The target is MLP-like protein 43, from Pentapetalae.

Target sequence: MAEASSLVGKLETEVEIKASAKKFHHMFTERPHHVSKATPDKIHGCELHEGDWGKVGSIVIWKYVHDGKLTVGKNKIEAVDPEKNLITFKVLEGDLMNEYKSFAFTLQVTPKQGESGSIAHWHLEYEKISEEVAHPETLLQFCVEISKEIDEHLLAEE

Starting minibinder sequence: SDAYLARLRREYPEEATRFIDLAERLYREALDRGDPDARRVRVRIELTDKRGRPIDLDIRFGN

In silico complex, binder last:
């Protein structure tokens, strides 16, 4: 009880990519079921559970390998802003809820100024169930790694 | 800068050490991939300590 606020955190990082911000954002809004082609050893799939791809309120199921273990999460699409190239996935159920009371992944992609390519901004917002739970450092690293693989995939499609 | 990172380690010995190490790992991995513009890596962490005070670490490598 006394330490509830000390369990809340937010981790952020930035990843330089060569793809356009719109194309990278679209991979997560319009084509998330294709992410597994870009990241075959990391994200194994995304399934539409309820609603429509890229629509706020829709529910998707992500399957991925993290820390050597197959992980499943049922996520709500909490926010989508096509003008800001932003999407937020809020975890509703799945393996992360064994460690976190709440967890959300946000991606926002911005074009680089005066040059080609973009910056993918990732942030993880969470509350841990206890102090023994690690901050999600390896999930942040995972976001960086998949960003690079997705970037390479998108560039190869052109 | 090195001076900024040293200050963070003094003020937040547990949090800064872990997140500086994360940022260094991400930076090293970007260099190993041969990313020509990967000289800039950022990790930011926002926490609240046990007294309700905000902790905001903004760790950058490169430039």
């Amino acid at each position: 009880m006394a330490e509830a606020s000390s369990l809340v955190g937010k981790l952020e990082t930035e990843v330089e990519i060569k793809a356009s911000a719109k194309k990278f954002h679209h991979m997560f809004t319009e084509r998330p079921h294709h992410v597994s082609k870009a990241t075959p050893d990391k994200i194994h799939g995304c399934e539409l559970h309820e609603g429509d791809w890229g629509k706020v309120g829709s529910i998707v199921i992500w399957k991925y390998v993290h820390d050597g273990k197959l992980t499943v999460g049922k996520n709500k699409i909490e926010a989508v802003d096509p003008e800001k190239n932003l999407i937020t996935f809020k975890v509703l159920e799945g393996d992360l809820m064994n460690e976190y009371k709440s967890f959300a992944f946000t991606l926002q992609v911005t074009p680089k100024q005066g040059e080609s390519g973009s910056i993918a901004h990732w942030h993880l917002e969470y509350e841990k169930i206890s102090e023994e739970v690690a901050h999600p450092e390896t999930l942040l690293q995972f976001c960086v790694e998949i960003s690079k693989e997705i970037d390479e995939h998108l560039l190869a499609e052109e | 800068s090195d001076a900024y990172l040293a200050r963070l380690r003094r003020e937040y010995p547990e949090e800064a050490t872990r997140f500086i190490d994360l940022a260094e790992r991400l930076y090293r991995e970007a260099l190993d991939r041969g990313d020509p513009d990967a000289r800039r890596v950022r990790v930011r962490i926002e926490l609240t300590d046990k007294r309700g005070r905000p902790i905001d670490l903004d760790i950058r490598f490169g430039n």

All structures here are computed, and the effect of each replacement is inferred from the predicted interface rather than measured.

## Variant 1

What happens on changing leucine 22 to proline in the binder's second helix?

Result: Binding is predicted to weaken greatly, so the starting design remains the parent. Leu22 rests against the target's Glu137, whereas the variant has no reliable placement on the target. Proline lacks a backbone amide hydrogen and probably disrupts the helix.

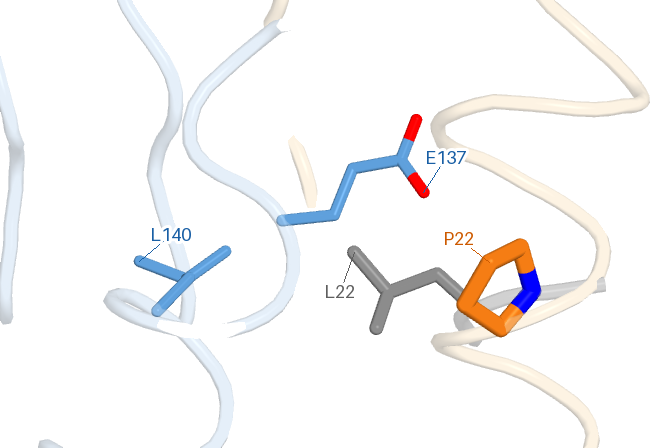
Leucine 22 to proline, overlaid on the parent's pose, with the old side chain gray, the new one orange, and target Glu137 and Leu140 blue. The close-ups each come from a single predicted structure, whose polar contacts are dashed; the discussion ignores those that don't recur across predictions.

## Variant 2

How does the binder fare with phenylalanine 19 to histidine, arginine 25 to leucine and threonine 48 to arginine?

Result: A large predicted loss, with no dependable pose. In the parent's helix, Phe19 touches target Leu11, His135 and Glu137, and Arg25 hydrogen-bonds to target Gln141. Thr48, on the first strand, meets target Ser5. Histidine is more polar than phenylalanine, and leucine's side chain cannot hydrogen-bond, but any of the three could be responsible.

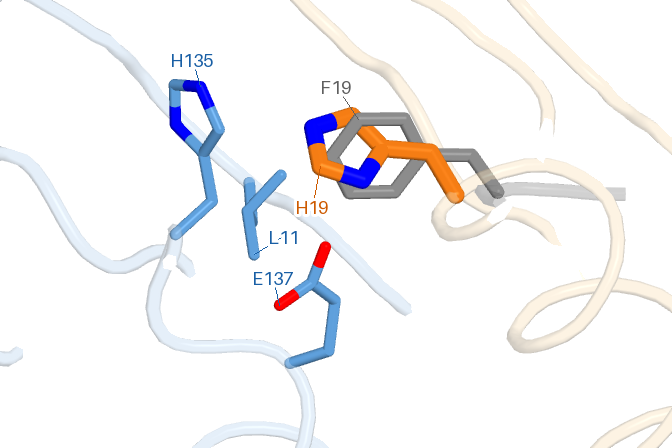
Phenylalanine 19 to histidine, beside target Leu11, His135 and Glu137.

## Variant 3

What follows from glutamate 46 to aspartate in the first strand, with aspartate 49 to glutamate in the next loop?

Result: Predicted binding falls sharply, and the complex becomes uncertain. The parent's Glu46 lies against target Lys10 and pairs with its backbone, while Asp49 only grazes target Ser5 and Ser6. Both charges are preserved, so side-chain length or aspartate's poorer fit to strands may matter.

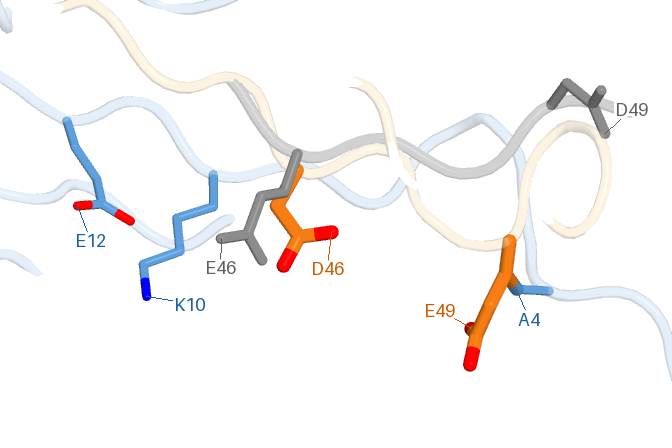
Glutamate 46 to aspartate and aspartate 49 to glutamate, with target Ala4, Lys10 and Glu12.

## Variant 4

What about leucine 22 to glutamate, aspartate 37 to methionine and isoleucine 45 to phenylalanine?

Result: These are predicted to weaken binding severely, leaving no convincing pose. Glutamate would bring a like charge toward target Glu137, and methionine cannot keep loop residue Asp37's salt bridge to target Lys112. Phenylalanine may also crowd the spot where the binder's strand meets target Leu11.

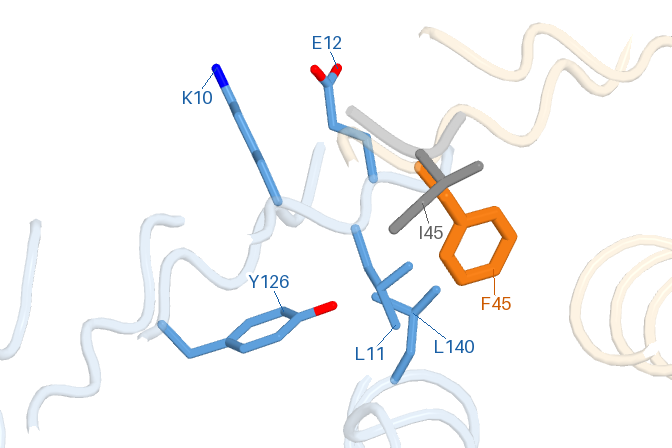
Isoleucine 45 to phenylalanine, overlaid on the parent's pose near target Leu11, Tyr126 and Leu140.

## Variant 5

How do arginine 18 to tyrosine and glutamate 29 to lysine, both in the second helix, affect the design?

Result: A predicted loss, and the binder's placement is unclear. Tyrosine cannot reproduce Arg18's salt bridge to target Glu137. The parent's Glu29 hydrogen-bonds to target Gln141 but sits near target Glu145; any charge relief from lysine seems insufficient in this combination.

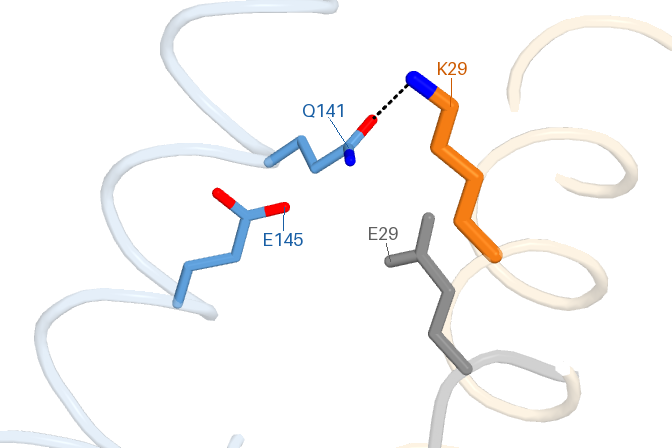
Glutamate 29 to lysine, with target Gln141 and Glu145.

## Variant 6

What does arginine 44 to proline do in the first strand?

Result: Modelled binding is far weaker, with no trustworthy pose. Arg44 lies against target Glu12, and their backbones share a hydrogen bond. Proline restricts backbone shape and cannot donate such bonds, so it probably spoils the strand pairing.

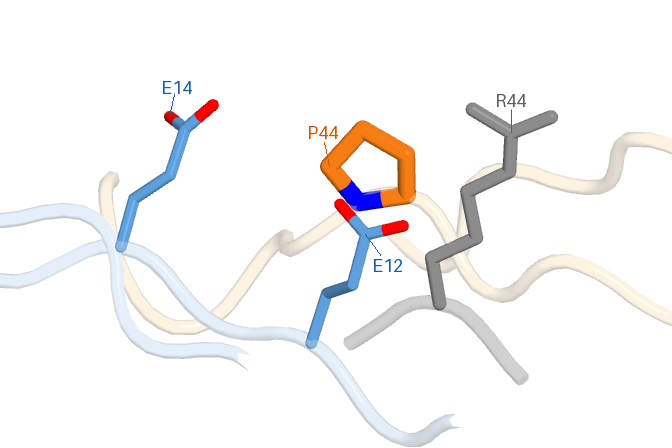
Arginine 44 to proline, overlaid on the parent's pose beside target Glu12 and Glu14.

## Variant 7

What comes of glutamate 29 to glutamine, aspartate 37 to glutamate and isoleucine 45 to valine?

Result: This set is predicted to strengthen binding and becomes the parent. Gln29 gives up the hydrogen bond to target Gln141 but removes a like charge near target Glu145. Glu37 keeps the bridge to target Lys112, and Val45 still touches target Leu11. Elsewhere, binder Leu22 gains target Leu140 and Gln141 as neighbors, and binder Arg40 bridges to target Glu16. Less repulsion or closer seating could explain the gain.

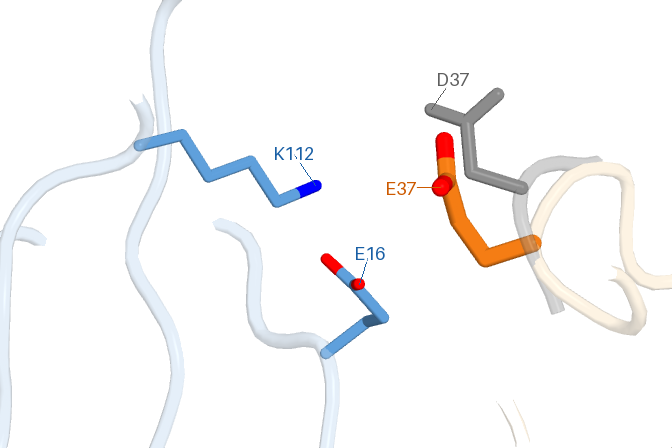
Aspartate 37 to glutamate, with target Glu16 and Lys112.

## Variant 8

How does the design respond to leucine 22 to alanine and proline 54 to arginine?

Result: Binding is predicted to weaken. Leu22 reaches target Glu137, Leu140 and Gln141, but the short alanine reaches only Glu137. Binder loop position 54 makes no lasting target contact in either form. Lost packing is a plausible cause, though removing proline could also loosen the loop.

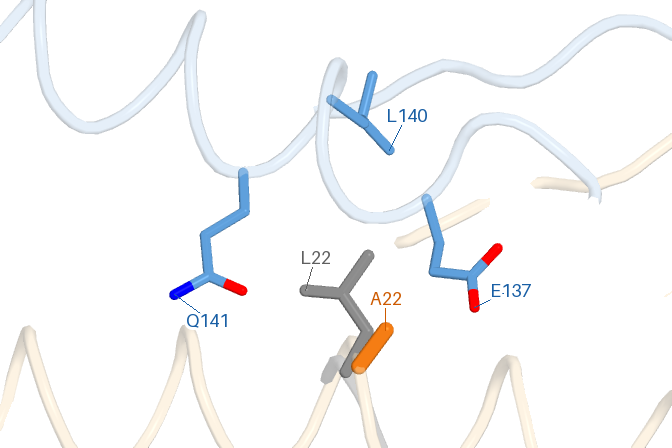
Leucine 22 to alanine, facing target Glu137, Leu140 and Gln141.

## Variant 9

What if leucine 22 to histidine accompanies two loop replacements, aspartate 35 to tyrosine and arginine 40 to lysine?

Result: The predicted loss is large, and no clear pose emerges. Histidine puts a polar ring where leucine meets target Leu140. Tyrosine removes the charge that pairs Asp35 with target Lys148, and lysine may not match Arg40's bridges to target Glu16 and Glu115. These effects cannot be separated.

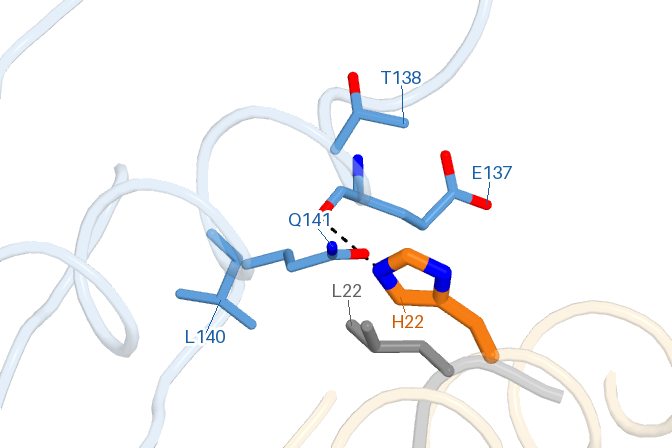
Leucine 22 to histidine, among target Glu137, Thr138, Leu140 and Gln141.

## Variant 10

Where do leucine 26 to alanine and lysine 50 to leucine take the design?

Result: To much weaker predicted binding, without a reliable pose. In the parent, helical Leu26 contacts target Val144, and loop residue Lys50 lies against target Glu131. Alanine probably leaves a hydrophobic gap, while leucine removes a positive charge beside an acid.

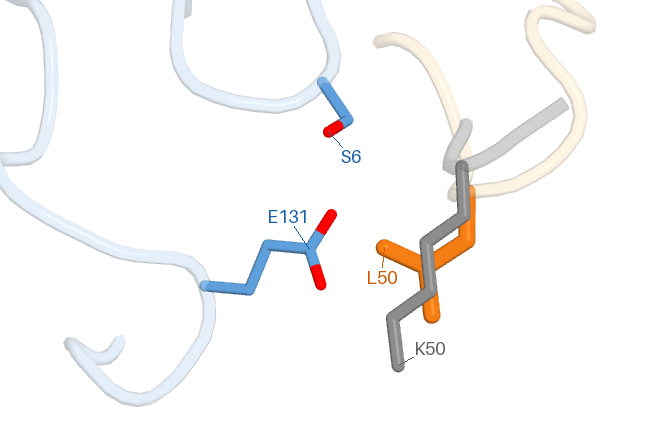
Lysine 50 to leucine, with target Ser6 and Glu131.

## Variant 11

What is the effect of arginine 25 to methionine, arginine 40 to lysine and leucine 47 to tyrosine?

Result: A predicted loss. Met25 touches target Gln141 without arginine's hydrogen bond, and Lys40 loses the bridges to target Glu16 and Glu115. On the strand, Tyr47 meets target His135 as leucine does. The missing polar bonds may outweigh new ones from binder Arg42 to target Glu12 and Glu14.

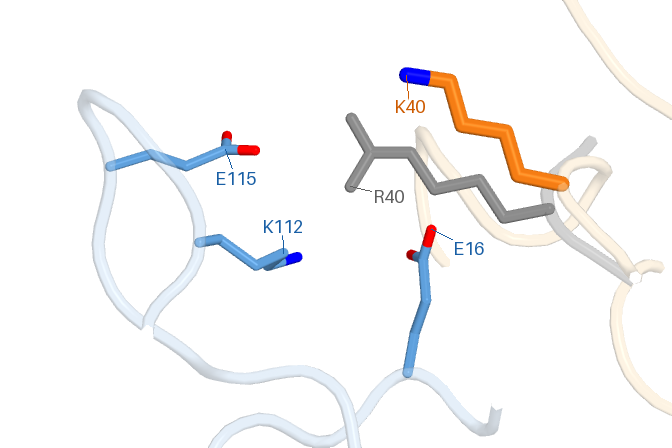
Arginine 40 to lysine, near target Glu16, Lys112 and Glu115.

## Variant 12

What happens with glutamate 37 to aspartate alone, restoring the starting loop residue?

Result: Predicted binding is essentially unchanged, and the parent keeps Glu37. The shorter aspartate loses the bridge to target Lys112 but also avoids target Glu115, perhaps an even trade. This suggests that variant 7 owes its gain more to its other replacements.

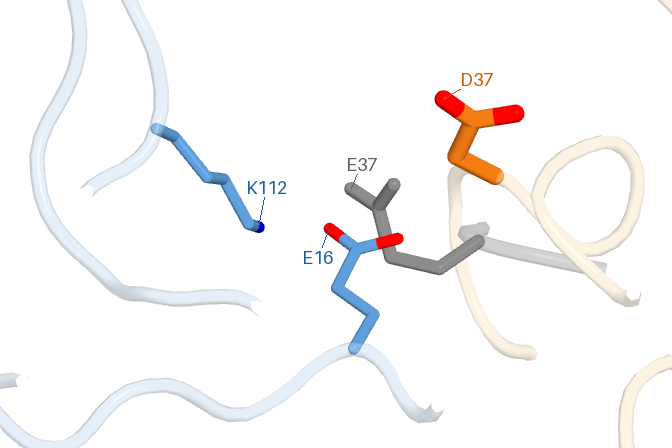
Glutamate 37 to aspartate, with target Glu16 and Lys112.

## Variant 13

How do arginine 33 to phenylalanine and glutamate 46 to glutamine play out?

Result: Modelled binding stays about level, and neither is kept. On the helix, Phe33 gives up both a bridge to target Glu152 and a like-charge encounter with target Lys148, which may cancel out. Gln46 retains the backbone bond to target Lys10, suggesting that this pairing needs no negative charge.

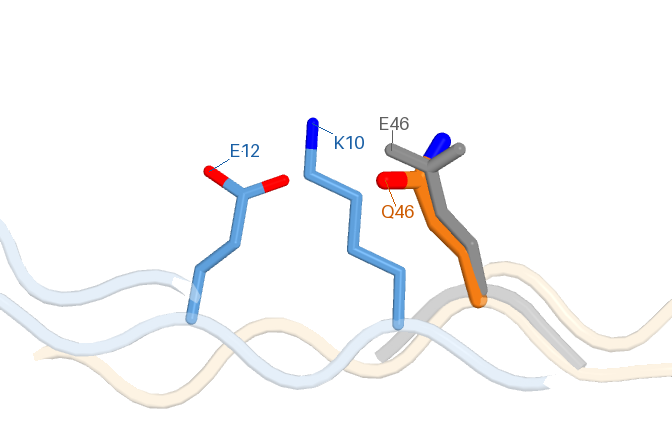
Glutamate 46 to glutamine, beside target Lys10 and Glu12.

## Variant 14

What about valine 43 to isoleucine in the first strand, with aspartate 49 to arginine in the loop?

Result: A predicted gain, and both pass into the new parent. Ile43, like valine, only brushes target Glu12, Thr13 and Leu140, and Arg49 stays at the fringe of target Ser6. Those contacts explain little. However, binder Thr48 gains a backbone hydrogen bond to target Val8, so longer strand pairing may contribute.

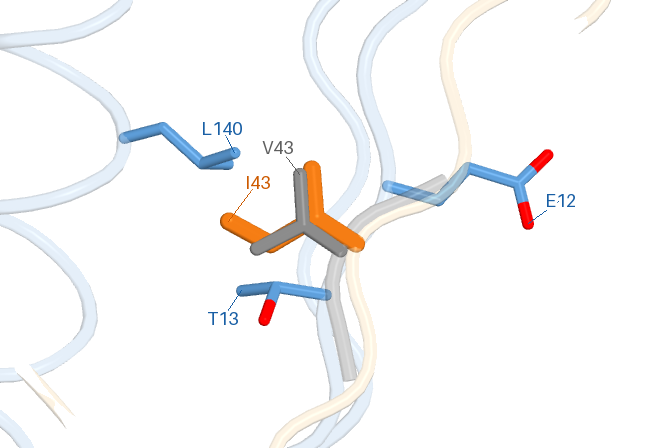
Valine 43 to isoleucine, near target Glu12, Thr13 and Leu140.

## Variant 15

What does leucine 22 to glutamate do by itself?

Result: It is predicted to weaken binding greatly, leaving the pose unresolved. Leucine fits against target Glu137, Leu140 and Gln141. Glutamate would put a negative charge beside an acid and a hydrophobic side chain, probably incurring both repulsion and the cost of shedding water.

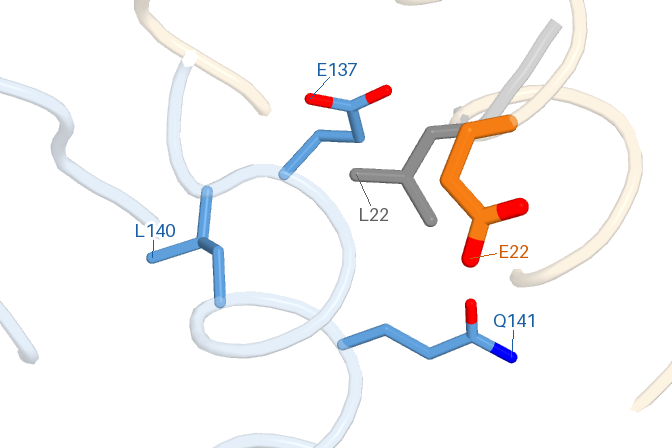
Leucine 22 to glutamate, overlaid on the parent's pose against target Glu137, Leu140 and Gln141.

## Variant 16

How does phenylalanine 61 to leucine, in the second strand, affect the binder?

Result: Binding is predicted to strengthen, making this the parent. Neither residue has a persistent target contact, yet binder Arg18 now touches target His135, and binder Arg42 bridges to target Glu12. The effect appears indirect, perhaps through adjusted packing within the binder.

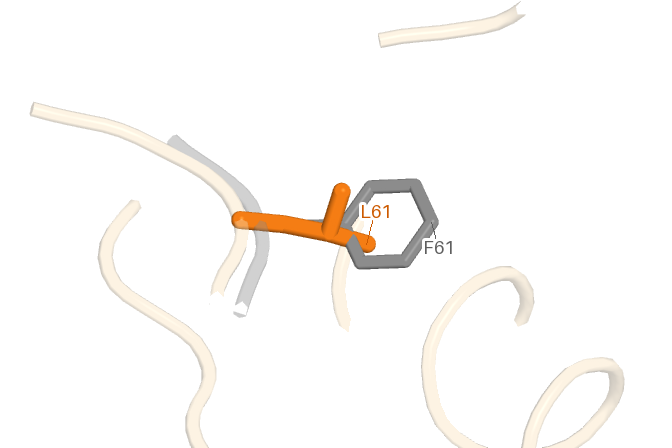
Phenylalanine 61 to leucine, with no target residue close enough to draw.

## Variant 17

What follows from glutamate 15 to leucine, alanine 38 to isoleucine and lysine 50 to asparagine?

Result: A predicted loss. Helical Leu15 only skims target His135. In the loops, Ile38 grazes target Glu16 instead of Lys148, and Asn50 loses a faint contact with target Glu131. Despite new salt bridges elsewhere, binder Arg18, Leu22 and Arg25 lose interactions with target His135, Leu140 and Gln141 respectively, suggesting a less well seated helix.

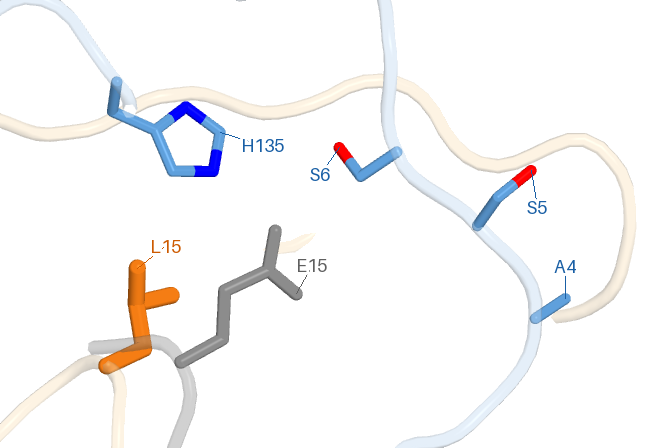
Glutamate 15 to leucine, with target Ala4, Ser5, Ser6 and His135.

## Variant 18

How does leucine 22 to phenylalanine fare?

Result: It is predicted to weaken binding. The ring keeps contact with target Glu137 and Gln141 but misses Leu140. Binder Leu26 shifts from target Val144 to Gln141, and binder Gln29 replaces Arg25 as that glutamine's hydrogen-bond partner. Shape seems to matter here as well as hydrophobicity.

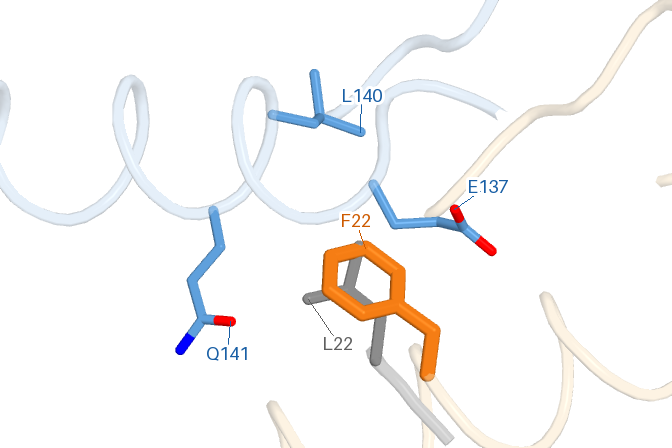
Leucine 22 to phenylalanine, facing target Glu137, Leu140 and Gln141.

## Variant 19

What comes of arginine 18 to serine, isoleucine 43 to alanine and glutamate 46 to arginine?

Result: A large predicted loss, with no credible placement. Serine cannot supply Arg18's bridge to target Glu137, and alanine may destabilize the binder's strand. Arg46 would bring positive charge toward target Lys10, the backbone partner of this position. No single cause is isolated.

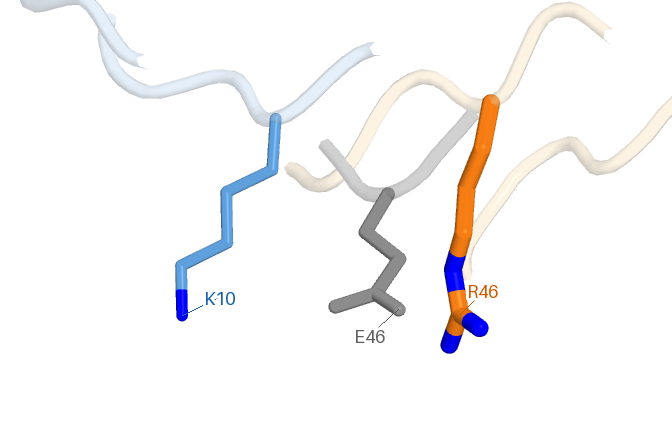
Glutamate 46 to arginine, overlaid on the parent's pose beside target Lys10.

## What the predictions favor

The best design is variant 16, with a confidently modelled interface and far stronger predicted binding than the start. It carries Gln29, Glu37, Ile43, Val45, Arg49 and Leu61.

Final sequence: SDAYLARLRREYPEEATRFIDLAERLYRQALDRGDPEARRVRIRVELTRKRGRPIDLDIRLGN

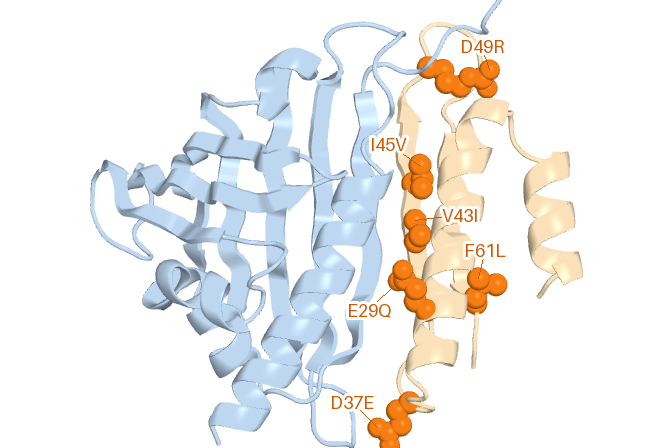
The final complex, with the target pale blue, the binder pale orange and side chains that differ from the start as orange spheres.

The predictions favor a binder that meets the target with both a helix and a strand. On the helix, Phe19 covers target Leu11 and His135, Leu22 fits among target Glu137, Leu140 and Gln141, and Leu26 meets target Val144. Position 22 appears to need a medium-sized aliphatic side chain: proline, glutamate and phenylalanine each bring a predicted loss alone, as do variants containing alanine or histidine.

On the strand, binder residues 44, 46 and 48 pair with the backbones of target Glu12, Lys10 and Val8, while hydrophobic Val45 and Leu47 meet target Leu11 and His135. Around these contacts, binder arginines 18, 40 and 42 complement target glutamates, and Arg25 hydrogen-bonds to target Gln141.

The predictions argue against proline in either element and against an acid at binder position 22. More tentatively, since these replacements come in groups, they disfavor shrinking the hydrophobic contacts on the helix or giving up arginines 18, 25 and 40.